The surface this binder covers on 7,8-dihydroneopterin aldolase from Oceanospirillales runs from a short helix bearing a tryptophan, across strands of mixed polar and nonpolar character, to a loop that offers both backbone and side-chain contacts. The binder is a 64-residue minibinder that meets this surface with two helices.

Target sequence: MDKVLIEQLEVSTVIGVYEWEKQQPQPLIIDLAMDIDCTAAMQSDDLTDALDYAKVAELVTQYCNKEQFQLLEKLAGELIRLIFTEFSVAAVKIKIRKPQAIENGIAAVECFRTREQMN

Starting binder sequence: GEEEEAEDQAFIARFRVVLIKYVRNGDDGDIRAEHRRMHKEYIKIGERARRRRKERERREREQQ

All structures and outcomes here are computed predictions, with no experiment behind them. Each trial makes one change to the template, meaning the best design so far.

What happens on changing binder tyrosine 22 to glutamine? This first-helix tyrosine rests against target Gly105 and Ile106 and hydrogen-bonds to the Gly105 backbone. The change is expected to hurt. No reliable binding pose emerges, perhaps because a flexible, polar amide is a poor substitute for the ring beside Ile106.

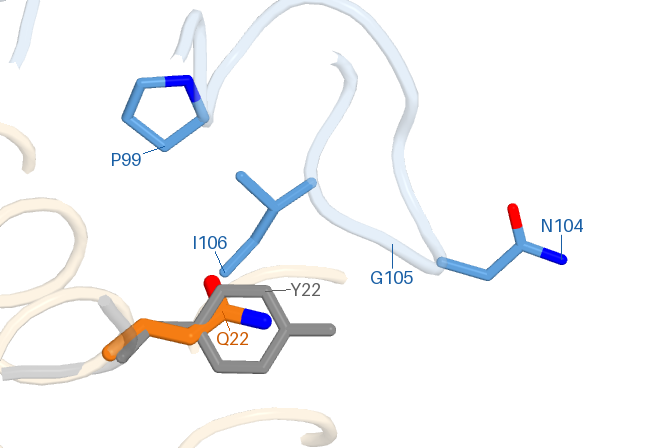
Tyrosine 22 to glutamine, with the old side chain in gray, the new one in orange, and target residues including Gly105 and Ile106 in blue. Dashes in these pictures mark polar contacts in a single prediction; only those that persist from model to model count as bonds in the text.

How does the design fare with leucine 19 to phenylalanine, at a first-helix position touching target Pro27, Pro99 and Gln100? This is expected to hurt. The variant cannot be placed with confidence, and a plausible reason is that the rigid ring needs more room than the prolines leave.

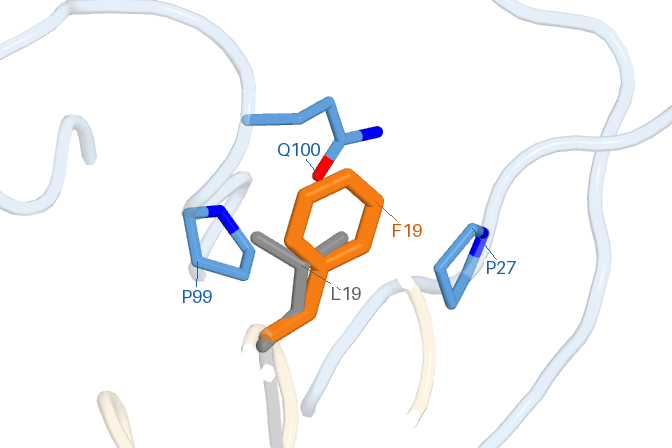
Leucine 19 to phenylalanine, beside target Pro27, Pro99 and Gln100.

What follows from glutamine 9 to glutamate, where the first helix makes no lasting contact with the target? Little difference is expected, so the template stays. Glutamate finds no steady partner either, which probably explains why the added charge hardly matters.

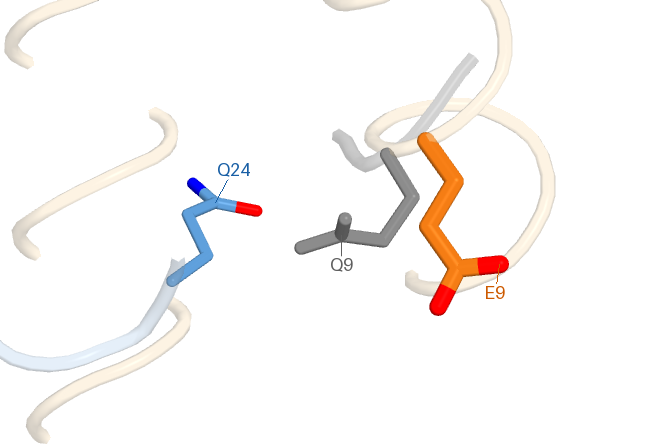
Glutamine 9 to glutamate, shown with target Gln24.

In the binder's second helix, Arg53 forms a salt bridge with target Glu19. What comes of changing arginine 53 to glycine? The change is expected to be roughly neutral and is not kept. The variant's pose is uncertain, so its contacts cannot explain why it holds its rank.

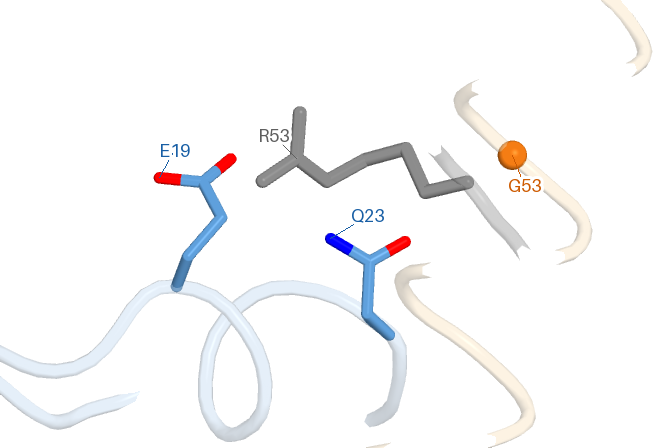
Arginine 53 to glycine, with target Glu19 and Gln23.

What is the effect of valine 23 to leucine, where the first helix lies against target Ile29, Arg97 and Pro99? It is expected to hurt, and the modelled complex becomes unreliable. Both side chains are nonpolar, so shape is the likelier cause: leucine reaches farther than the compact valine and may crowd the site.

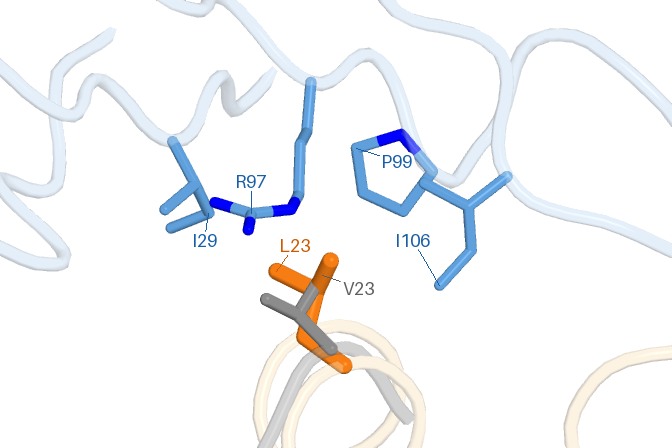
Valine 23 to leucine, among target Ile29, Arg97, Pro99 and Ile106.

How about leucine 19 to histidine, again replacing the side chain that meets target Pro27, Pro99 and Gln100? This change is expected to hurt. No dependable pose is found, and the parallel with phenylalanine suggests that a ring fits badly here, whether polar or not.

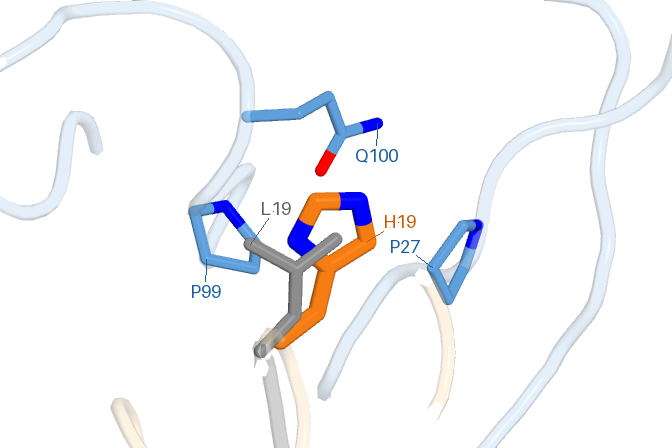
Leucine 19 to histidine, beside target Pro27, Pro99 and Gln100.

Binder Tyr42, in the second helix, contacts target Trp20 and Gln100 and hydrogen-bonds to Gln26. What does tyrosine 42 to tryptophan do? It is expected to help, and this variant becomes the template. The new ring lies against target Trp20, Glu21, Gln26 and Gln100, and its broader face probably more than repays the lost hydrogen bond. Elsewhere, binder Arg50 gains contact with target Glu19, while binder Val23 loses target Arg97.

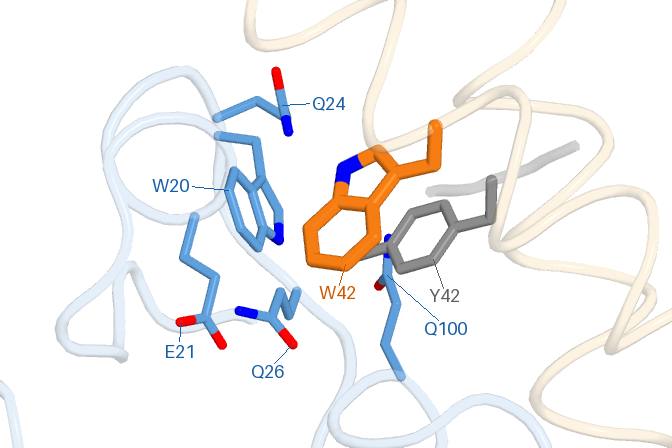
Tyrosine 42 to tryptophan, with target Trp20, Glu21, Gln26 and Gln100.

With Trp42 in place, what of arginine 50 to leucine, where the second helix leans on target Glu19? The change is expected to help and is carried forward. Leucine touches target Glu19, Trp20 and Gln23, likely giving the tryptophan ring and the neighboring side-chain carbons a better nonpolar partner. Binder Val23, His39 and Glu47 also gain packing against target Arg97, Gln100 and Trp20, respectively, while binder Arg36 and Trp42 lose theirs against target Glu103 and Glu21.

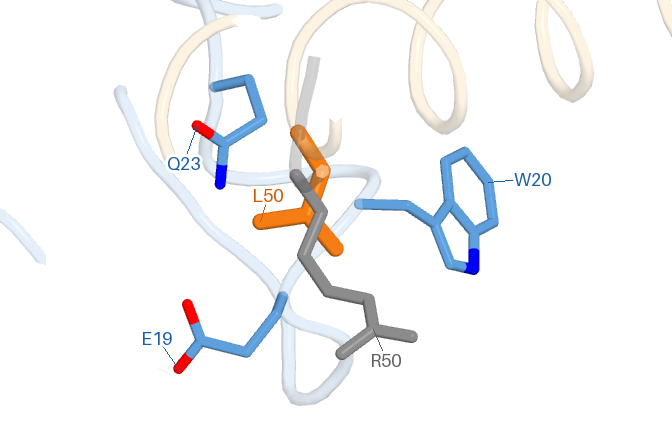
Arginine 50 to leucine, beside target Glu19, Trp20 and Gln23.

What if that residue, now touching target Glu19, Trp20 and Gln23, changes from leucine 50 to aspartate? This is expected to hurt, so leucine stays. Aspartate retains only the Trp20 contact, and binder Ile12 and Glu47 lose touch with target Gln24 and Trp20. A short, charged side chain probably covers the patch poorly and may be repelled by Glu19.

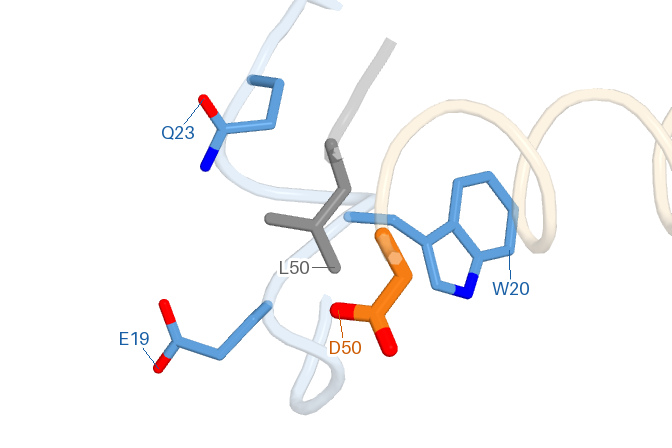
Leucine 50 to aspartate, beside target Glu19, Trp20 and Gln23.

How does the design respond to arginine 53 to glutamate, which reverses the binder's charge in the salt bridge to target Glu19? It is expected to fare about the same, and the template is unchanged. Glutamate only grazes target Gln23, which suggests that the bridge contributes little, as is common for ion pairs exposed to water.

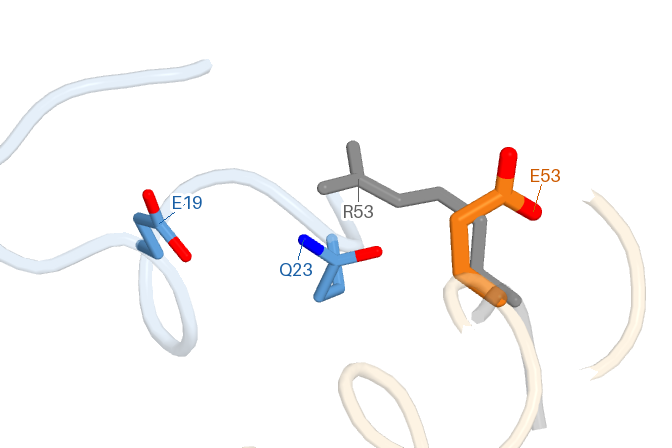
Arginine 53 to glutamate, with target Glu19 and Gln23.

What about arginine 53 to serine, which replaces the same partner of target Glu19 with a small, neutral residue? No real shift is expected, and arginine is retained. Serine just brushes target Gln23, and binder Ile12 loses contact with target Gln24. Together with glycine and glutamate, this points to a tolerant position.

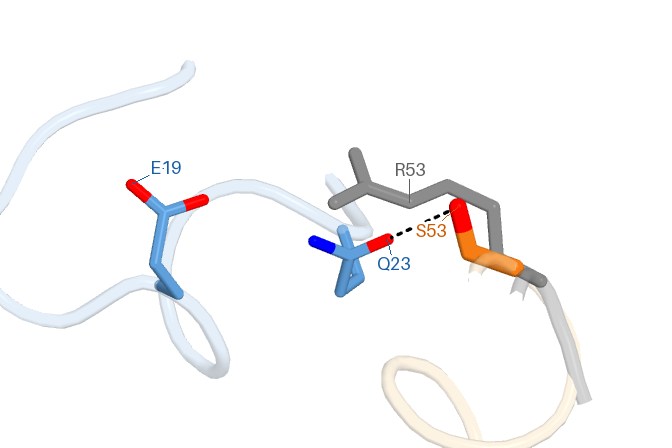
Arginine 53 to serine, with target Glu19 and Gln23.

What results from leucine 19 to serine, at the binder's contact with target Pro27, Pro99 and Gln100? The change is expected to help, and it joins the template. Serine gives up Pro27 but stays against Pro99 and Gln100 and adds a hydrogen bond to Gln100. Binder Arg36 regains target Glu103, while binder Ile20 loses target Ile29. Although the rings were tried on an earlier template, the pattern suggests a tight site that suits a small hydrogen-bonding group.

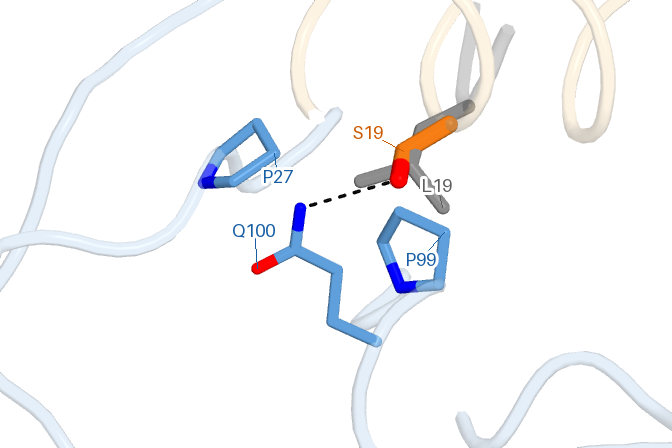
Leucine 19 to serine, beside target Pro27, Pro99 and Gln100.

In the template's first helix, Arg16 hydrogen-bonds to target Ser12 and lies against Pro27. Does arginine 16 to phenylalanine matter? It is expected to make little difference and is not adopted. The ring contacts target Ser12, Gln26 and Pro27, so added packing may offset the missing hydrogen bond.

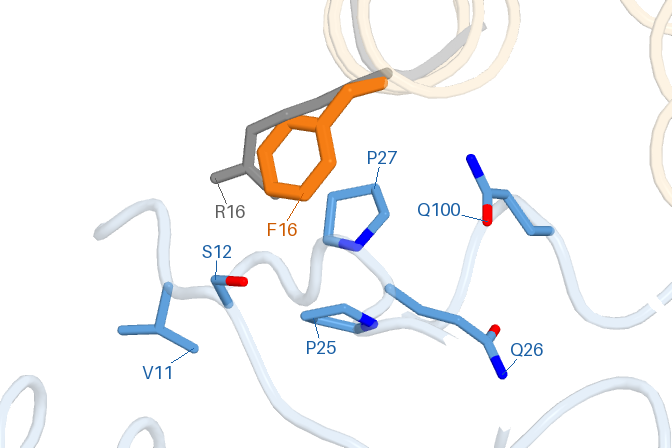
Arginine 16 to phenylalanine, with target Ser12, Gln26 and Pro27.

What happens with isoleucine 45 to valine, at a second-helix position that has no stable target contact? This is expected to hurt badly. The binder no longer has a trustworthy placement, and the contacts do not explain why. An effect on the binder's own fold is possible, since valine is smaller and less suited to helices.

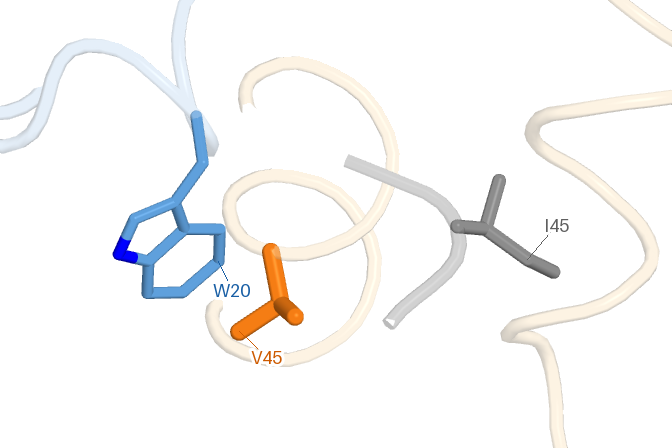
Isoleucine 45 to valine, laid onto the template's pose, with target Trp20.

And alanine 49 to glutamine, where the second helix touches target Gln23? The change is expected to hurt a great deal, leaving no convincing pose. The helix may sit so close to the target here that a methyl group fits but a longer side chain does not.

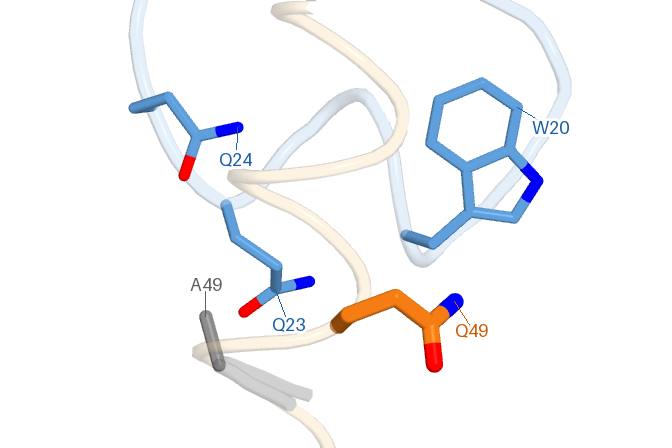
Alanine 49 to glutamine, laid onto the template's pose, with target Trp20, Gln23 and Gln24.

Binder Tyr22 still covers target Gly105 and Ile106 and hydrogen-bonds to the Gly105 backbone. What does tyrosine 22 to leucine bring? It is expected neither to help nor to hurt, so tyrosine remains. Leucine keeps only the Ile106 contact. Given the setback with glutamine on the starting template, nonpolar contact may count for more here than the hydrogen bond.

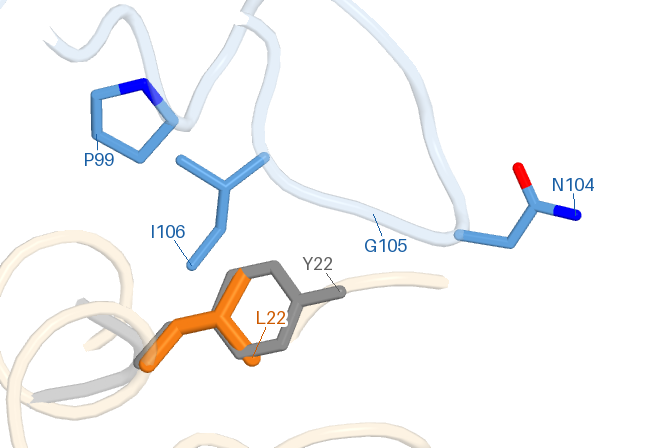
Tyrosine 22 to leucine, with target Gly105 and Ile106.

How does arginine 16 to lysine fare, replacing the binder residue that hydrogen-bonds to target Ser12 and touches Pro27? It is expected to hurt severely, and the variant's position on the target is unresolved. Since phenylalanine is tolerated, positive charge seems not to be the key. Arginine and phenylalanine both end in a broad, flat group, which lysine lacks.

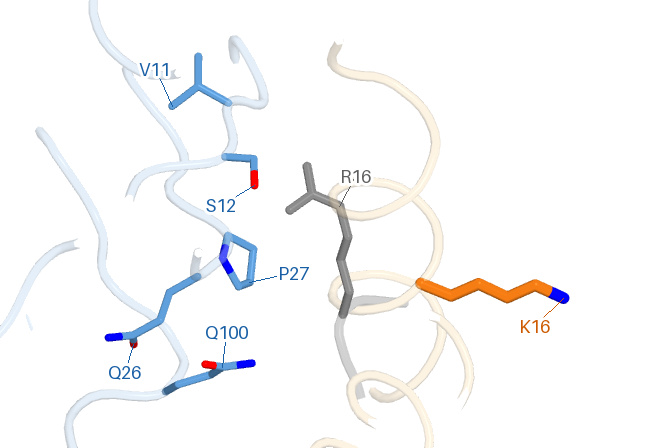
Arginine 16 to lysine, with target Ser12, Gln26 and Pro27.

The best design overall carries tyrosine 42 to tryptophan, arginine 50 to leucine and leucine 19 to serine. It ranks far above the start, and its interface is predicted with confidence.

Final binder sequence: GEEEEAEDQAFIARFRVVSIKYVRNGDDGDIRAEHRRMHKEWIKIGERALRRRKERERREREQQ

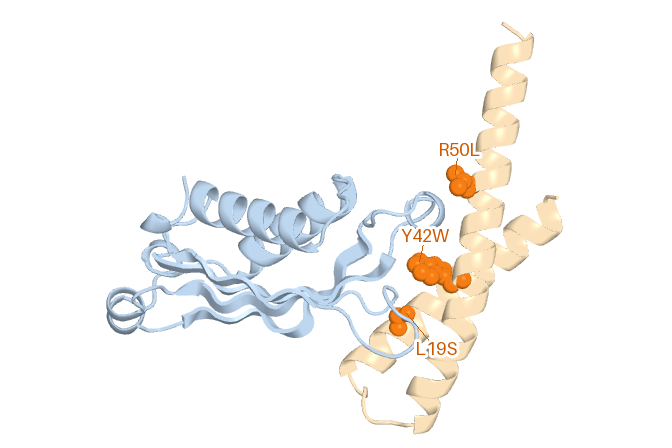
The whole final complex, with the target in pale blue, the binder in pale orange, and the changed side chains Ser19, Trp42 and Leu50 as orange spheres.

Against this target, the predictions favor broad, largely nonpolar cover around the helix bearing Trp20, supplied by a large aromatic at binder position 42 and leucine at 50. On the binder's first helix they favor a small hydrogen-bonding residue at 19 facing target Gln100, compact valine at 23, tyrosine or leucine at 22 beside target Ile106, and arginine or phenylalanine at 16 over target Pro27. Binder Arg24 pairs with target Gln8 and Glu10, and binder His35 and His39 hydrogen-bond to the backbone of the target loop around Gln100, though no trial tests these residues.

Binder positions 9 and 53 appear tolerant. The predictions argue against rings at 19, glutamine at 22, leucine at 23 and aspartate at 50, and most strongly against lysine at 16, valine in place of Ile45 and glutamine in place of the small Ala49.